How does an antibody grip a surface that mixes greasy side chains with charges of both signs? This site, on bacterial cytochrome c oxidase subunit III, sets phenylalanines and a methionine among aspartates, lysines and an arginine. A binder has to cover the nonpolar patches without stranding the charges beside them.

Here is the target: MPLILIFIFVFSNGFSDDFITHFEYGQMLYQNPRGIGCHECHGLKGKGKPIVTYKENGKTKKILAPEIYSLPKKRFFEALYDKKAKLMPKYFLTKDEVQSLYDYLRAVNVRAD

And here is our starting antibody Fv: VH: EVQLVESGGGLVQPGGSLRLSCAASGFTFSNYLMSWVRQAPGKGLEWVSVINDDGDTPYADSVKGRFTISRHNSKNTLYLQMNSLRAEDTAVYYCARFRLFFDVWGQGTTVTVSS VL: DIVMTQSPSFLSASVGDRVTITCRASQGIGNSLAWYQQKPGKAPKLLIYAASKLKSGVPSRFSGSGSGTEFTLTISSLQPEDFATYYCQQIYFGASVTFGQGTKLEIK

This is the structural model for those sequences.
């Protein structure tokens, strides 16, 4: 009976006092930010997508939600606190939660090499 | 362990004031939204207010202008100042940590507003 | 405000029964819904978040489902300790929070 296996299992139980990992929290908050999910406009990975289709002079036009996963941290935070945005909803989030959103979007878009 | 402990409840006359406190431990208090939720005797849960680390402090319509939520982050304490109390404010008042939803609750403190 | 309507308001069942409690939102809330259990004289306890995700330490006989406007809490095999009042709760628009009126579950 190897004692090494017992030690490995003990370590696995000792690292989470939180029911959600940092990545899981960011992912869940991205879809449920106490309002319309970020993904409904920006896509599941924050790559952007069309959000509004309208007609102008008989022609179909689109408004695009921008890509956000590569924004500098400062711009990402400023965009969530911009009270003058017409189409971007206002969210009730802590700074730690905005950090979790930022970290999620960068992590989900990192290539596995 | 994560804990929330409310205090400051009691018997008060209509028109009076009370200040509730909630002592937090076992987590980084300043990182979290904190909330008050109340429950009148024999009734359901009613949200009262929530506070961020800066900015807006939204209130339920039933308490706007009378109640003030505040926090002291270095003391790990949440407060509810209740003014112009009415009989319908009689309830158990819970302190709650607001992560995705209310994931940690205190035991509650009882406020009774009666002549 | 989003109105949360639970049904039934009162439920009586035997140990071992499968119990279903429903919650309806007055408008679409995606999966921004939680379920709480409250025993007499105790604070509420989070059971399920994001409509279907079980909080750590909650027995696997509890499950949640639904999205949009219709949600269910299911207890697959009722135990004596499940005697409680159950609340659904939404938090879809900002920090404005509403609870359902509650479902009181009695064990025969």
């Amino acid at each position: 009976m190897p004692l090494i296996l017992i030690f490995i299992f003990v370590f696995s139980n000792g690292f989470s006092d939180d029911f959600i990992t940092h990545f899981e929290y960011g992912q869940m908050l991205y879809q449920n930010p106490r309002g319309i999910g970020c993904h409904e406009c920006h896509g599941l990975k924050g790559k952007g997508k069309p959000i509004v289709t309208y007609k102008e002079n008989g022609k179909t036009k689109k408004i695009l939600a921008p890509e956000i996963y590569s924004l500098p941290k400062k711009r990402f935070f400023e965009a969530l606190y911009d009270k003058k945005a017409k189409l971007m909803p206002k969210y009730f989030l802590t700074k730690d939660e905005v950090q979790s959103l930022y970290d999620y979007l960068r992590a989900v878009n990192v290539r596995a090499d | 362990e994560v804990q929330l402990v409310e205090s400051g409840g009691g018997l008060v006359q209509p028109g009076g004031s009370l200040r509730l406190s909630c002592a937090a431990s076992g987590f980084t208090f300043s990182n979290y939204l904190m909330s008050w939720v109340r429950q009148a005797p024999g009734k359901g849960l009613e949200w009262v207010s929530v506070i961020n680390d800066d900015g807006d402090t939204p209130y339920a319509d039933s308490v706007k202008g009378r109640f003030t939520i505040s926090r002291h982050n270095s003391k790990n304490t949440l407060y509810l100042q209740m003014n112009s109390l009415r009989a319908e404010d009689t309830a158990v008042y819970y302190c709650a940590r607001f992560r995705l939803f209310f994931d940690v609750w205190g035991q509650g403190t009882t406020v009774t507003v009666s002549s | 405000d989003i109105v949360m309507t639970q049904s039934p308001s009162f439920l009586s069942a035997s140990v071992g029964d499968r119990v279903t409690i429903t919650c309806r939102a007055s408008q679409g809330i995606g999966n921004s819904l939680a379920w709480y259990q409250q025993k007499p004289g105790k604070a509420p306890k989070l059971l399920i978040y994001a409509a279907s995700k079980l909080k750590s330490g909650v027995p696997s006989r509890f499950s949640g489902s639904g999205s949009g406007t219709e949600f269910t809490l299911t207890i697959s095999s009722l135990q004596p300790e499940d005697f409680a009042t159950y609340y659904c709760q939404q938090i879809y628009f900002g920090a404005s929070v509403t609870f359902g009126q509650g479902t009181k579950l009695e064990i025969k």

Every structure and effect we discuss comes from a computer model's assessment of the interface, not from an experiment. Numbering runs sequentially along each chain. HC and LC mark the antibody's heavy and light chains, and unmarked residues belong to the target. Each step modifies the incumbent, our best design so far.

We begin with LC Ile91 to Asn, where the isoleucine rests against Arg34. Due to this mutation, the predicted interaction is reinforced. The asparagine keeps the contact and adds a hydrogen bond, while LC Tyr49 finds another with Glu24. An amide probably suits arginine's charged tip better than a hydrocarbon does. We carry it forward.

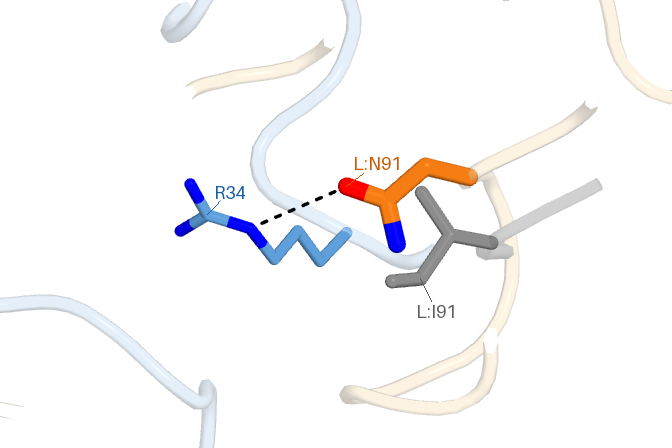
LC Ile91 to Asn beside Arg34, with the old side chain gray, the new one orange and the target blue. Dashes in these pictures mark polar contacts in a single prediction; some don't hold up in repeat predictions, and the text doesn't count them.

Next come LC Lys53 to Met and LC Tyr92 to Trp. The lysine forms a salt bridge with Glu24, and the tyrosine lies against Gly35, bonding backbone to backbone. This variant's affinity is estimated to be lower than the incumbent's. The methionine has no lasting partner and the tryptophan shifts to Asn32, so either lost polar link could be responsible.

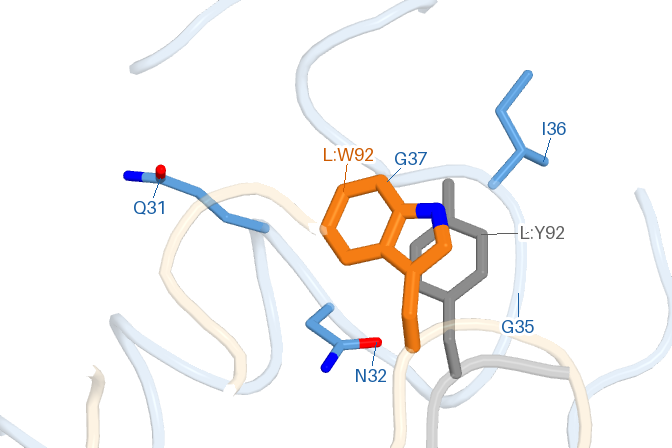
LC Tyr92 to Trp, with Asn32, Gly35 and Ile36.

Now take HC Asp56 to Tyr, against Phe92, with HC Phe98 to Leu, which only grazes Arg34. In their presence, predicted binding appears unaffected. The tyrosine still meets Phe92 and the leucine has no steady contact, suggesting that both positions have some latitude. The incumbent stays.

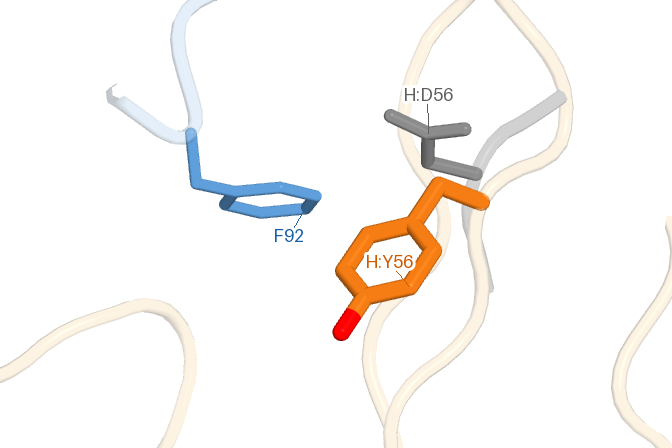
HC Asp56 to Tyr, with Phe92.

Consider HC Leu33 to Phe with LC Gly94 to Ser. The leucine sits against Phe92 and Thr94, and the glycine's backbone bonds to that of Arg34. Due to this pair, the modelled interaction is severely undermined. No reliable binding arrangement emerges. Both residues grow, so crowding is plausible, but we have no contacts to confirm it.

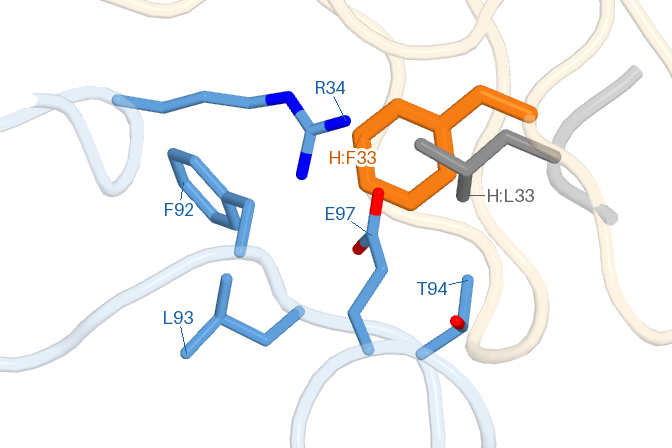
HC Leu33 to Phe, with Arg34, Phe92 and Thr94.

Then we have HC Tyr32 to Phe, which brushes Asp18 and Thr94, and HC Asp56 to Glu, against Phe92. Affinity is estimated to be higher than the incumbent's, and we keep both. The phenylalanine skims Thr94, the glutamate stays on Phe92, and HC Asn31 gains a backbone hydrogen bond to Thr94. The loop may settle better, though neither mutation can claim the credit alone.

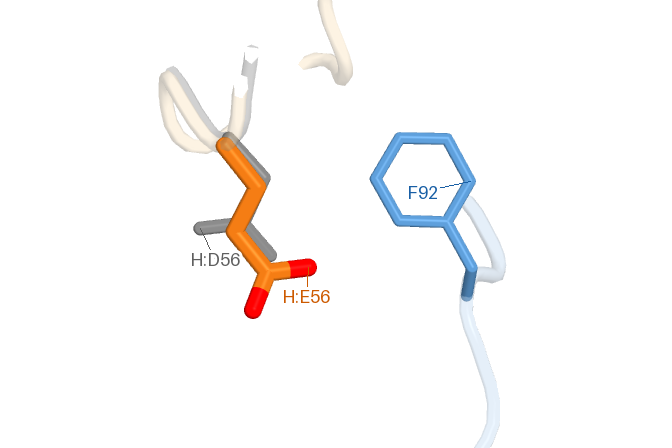
HC Asp56 to Glu, with Phe92.

What about LC Gly94 to Asp, at the backbone link to Arg34? With this mutation, predicted binding appears diminished. The hydrogen bond survives, so the contacts offer no explanation. Perhaps the loop needs glycine's small size or flexibility, which would also fit the serine variant.

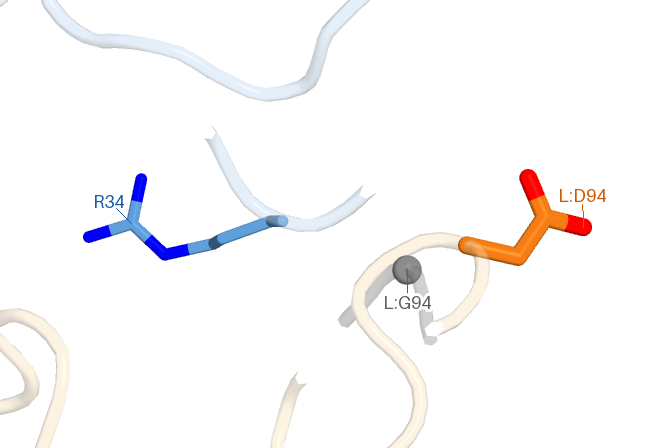
LC Gly94 to Asp, with Arg34.

Our next step combines HC Asp103 to Phe, against Phe19, with LC Ser32 to Leu, where the serine hydrogen-bonds to Asn32. Due to these mutations, the computed interaction is badly undermined. The phenylalanine finds no steady partner, the leucine touches Asn32 without bonding, and HC Arg99 loses its links to Asp18 and Arg34. The added bulk may displace the central heavy-chain loop.

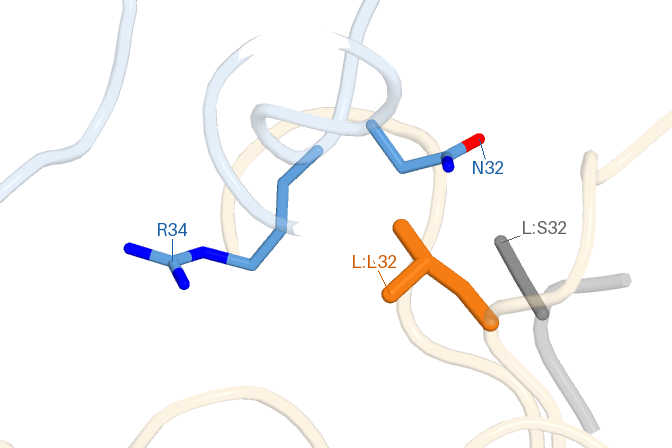
LC Ser32 to Leu, with Asn32 and Arg34.

We turn to HC Thr57 to Ala, which has no regular target contact, and LC Ala95 to Pro, against Phe92. Estimated affinity rises above the incumbent's, and both go forward. The proline stays on Phe92, HC Leu33 reaches Arg34, and HC Asp54 pairs with Lys95, although HC Asn52 loses its bond to Leu93 and HC Glu56 leaves Phe92. Proline may brace its loop, but the alanine could contribute indirectly.

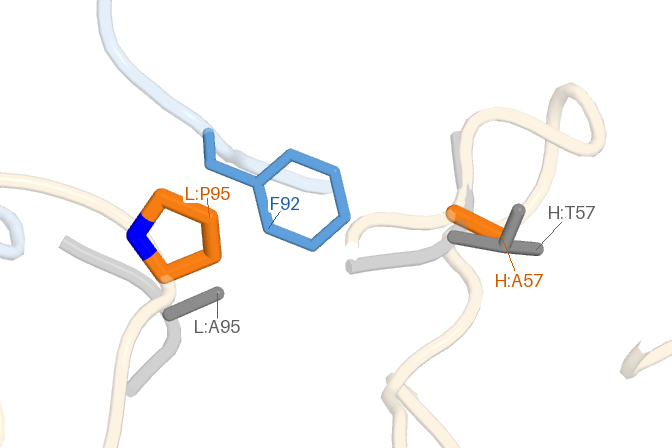
LC Ala95 to Pro and HC Thr57 to Ala, with Phe92.

Now comes HC Phe32 to Ile, at the fringe near Thr94, with HC Phe101 to Ser, where the ring lies on Phe19 and Met28. In their presence, modelled binding appears diminished. The isoleucine remains marginal, while the serine loses both contacts and LC Leu46 also leaves Phe19. Uncovering that nonpolar patch is the likely cost.

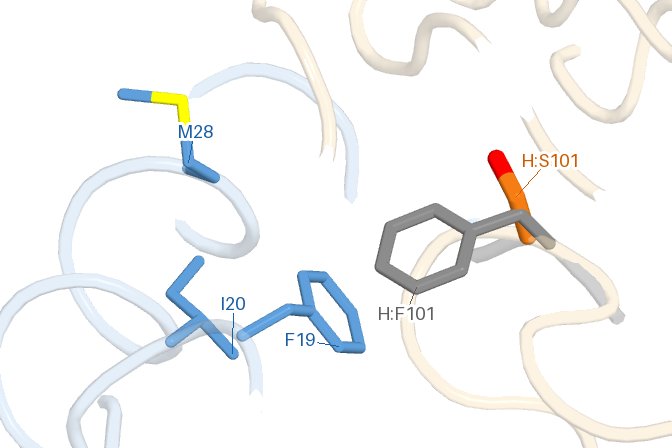
HC Phe101 to Ser, with Phe19, Ile20 and Met28.

Here we pair HC Phe101 to Leu, over the same patch, with HC Asn52 to Tyr, against Phe92. Due to this combination, the predicted interaction is greatly undermined. The leucine moves to Ile20. The tyrosine spans Arg34 and Phe92, while HC Leu33 loses both and HC Val50 loses Phe92. The new ring seems to push its neighbors aside, though the missing phenylalanine may matter too.

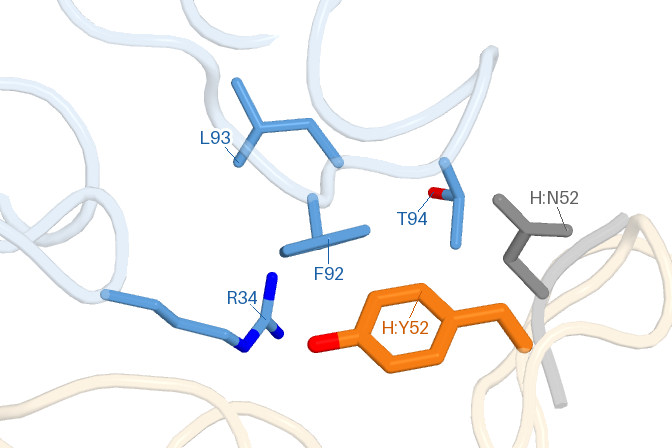
HC Asn52 to Tyr, with Arg34, Phe92 and Thr94.

Take HC Leu33 to Asn with HC Arg99 to Ala. The leucine touches Arg34, Phe92 and Thr94. The arginine forms a salt bridge with Asp18, lies along Tyr25 and bonds through its backbone to Arg34. Affinity is estimated to fall below the incumbent's. The asparagine keeps Phe92 and bonds to Glu97, and the alanine keeps Tyr25 and Arg34. The new bond apparently cannot repay the lost packing and salt bridge.

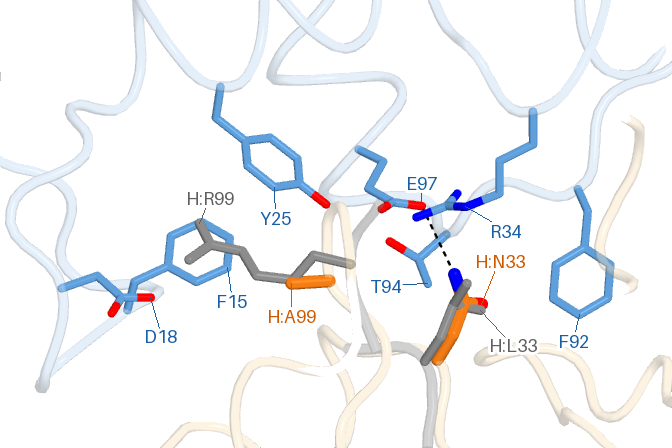
HC Arg99 to Ala and HC Leu33 to Asn, with Asp18, Tyr25, Arg34, Phe92 and Glu97.

Next are HC Phe32 to Tyr, restoring the original residue near Thr94, and HC Asp54 to Gly, at a salt bridge with Lys95. With both present, predicted binding appears unaffected, and the incumbent stands. The tyrosine still only brushes Thr94. The bridge disappears, perhaps cheaply because HC Asp53 also pairs with Lys95.

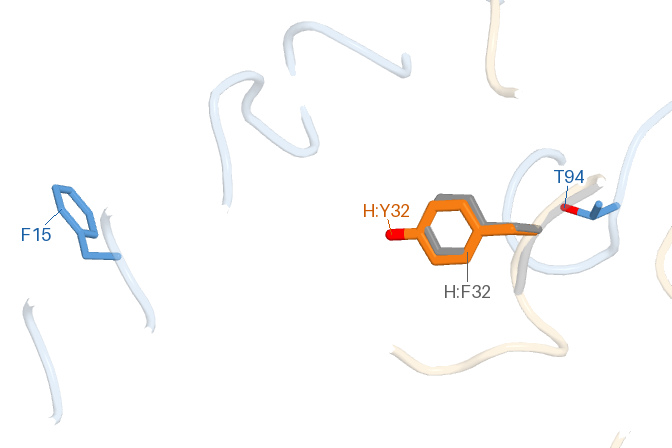
HC Phe32 to Tyr, with Phe15 and Thr94.

Consider HC Asn31 to Arg, where the asparagine touches Asp96 and bonds through its backbone to Thr94. The modelled interaction is essentially undisturbed, so we keep the incumbent. The arginine meets Asp96 without a salt bridge, and the Thr94 bond goes. HC Asn52 regains its bond to Leu93 while HC Arg99 loses its bond to Arg34, so gains and losses may cancel.

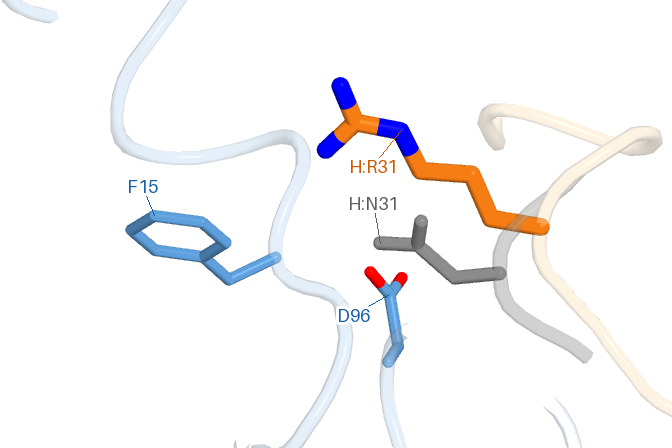
HC Asn31 to Arg, with Phe15 and Asp96.

Now we try HC Arg99 to Pro, at the contacts with Asp18, Tyr25 and Arg34, plus LC Ser56 to Lys, which grazes Phe19. This variant's estimated affinity is lower than the incumbent's. The lysine merely skims Asp17. The proline lies against Phe19 and Tyr25, and HC Phe98 takes over the bond to Arg34. As with alanine, the Asp18 salt bridge is gone, a plausible common cause.

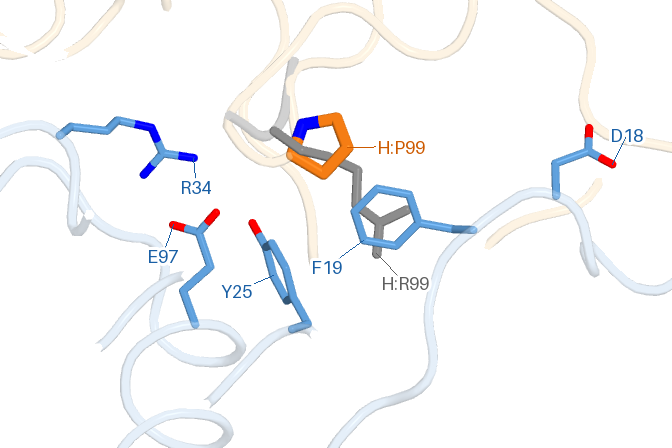
HC Arg99 to Pro, with Asp18, Phe19, Tyr25 and Arg34.

Then come HC Asp53 to Leu and LC Ser56 to Ala. The aspartate touches Thr94 and holds Lys95 by both backbone and charge, while the serine is peripheral to Phe19. In their presence, predicted binding appears sharply diminished. The leucine keeps only Thr94, and HC Asp54 loses its bridge as well. Since the alanine's contact hardly changes, abandoning Lys95 is the likelier cause.

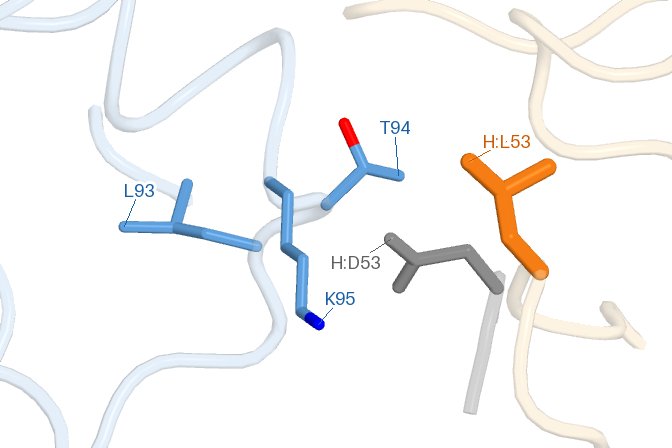
HC Asp53 to Leu, with Leu93, Thr94 and Lys95.

We come to HC Leu100 to Tyr, where the leucine nestles among Tyr25, Met28, Leu29, Asn32 and Arg34. Due to this mutation, the computed interaction is undermined. The tyrosine adds hydrogen bonds to Tyr25 and Asn32, but both it and HC Arg99 lose hold of Arg34. Leucine's fit seems worth more here than extra bonds.

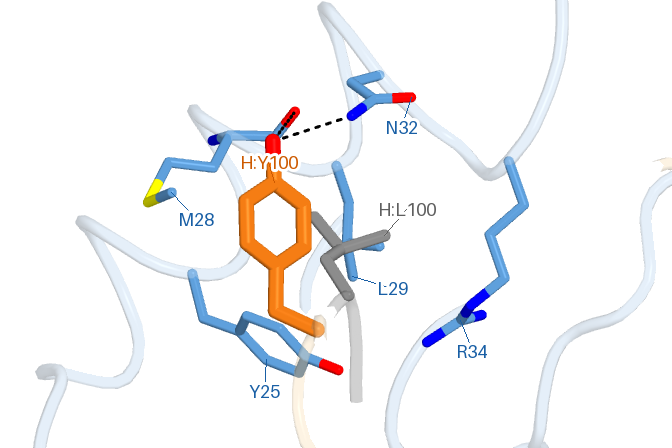
HC Leu100 to Tyr, with Tyr25, Met28, Leu29, Asn32 and Arg34.

Our best design therefore carries LC Ile91 to Asn, LC Ala95 to Pro, HC Tyr32 to Phe, HC Asp56 to Glu and HC Thr57 to Ala. It is predicted to bind far better than the start, with a confidently modelled interface.

Its sequences are: VH: EVQLVESGGGLVQPGGSLRLSCAASGFTFSNFLMSWVRQAPGKGLEWVSVINDDGEAPYADSVKGRFTISRHNSKNTLYLQMNSLRAEDTAVYYCARFRLFFDVWGQGTTVTVSS VL: DIVMTQSPSFLSASVGDRVTITCRASQGIGNSLAWYQQKPGKAPKLLIYAASKLKSGVPSRFSGSGSGTEFTLTISSLQPEDFATYYCQQNYFGPSVTFGQGTKLEIK

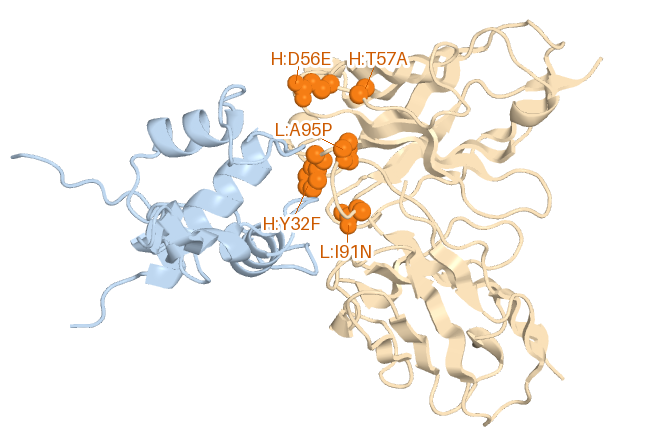
The final complex, with the target pale blue, the binder pale orange and the mutated side chains as orange spheres.

So what does this target want? The predictions favor nonpolar cover of the right size: HC Leu100 among Tyr25, Met28 and Leu29, HC Phe101 over Phe19, and HC Leu33 and LC Pro95 against Phe92. They favor opposite charges beside that cover, with HC Arg99 at Asp18 and HC Asp53 at Lys95. Around Asn32 and Arg34, they favor the compact LC Ser32, LC Asn91 and LC Gly94, although the asparagine's early hydrogen bond does not persist in the final model. Many of these preferences rest on paired mutations, so hold them loosely. HC positions 31, 54, 56 and 98 look more forgiving. What the predictions discourage is forcing larger rings into snug positions, giving LC Gly94 a side chain, or leaving Asp18 or Lys95 without a charged partner.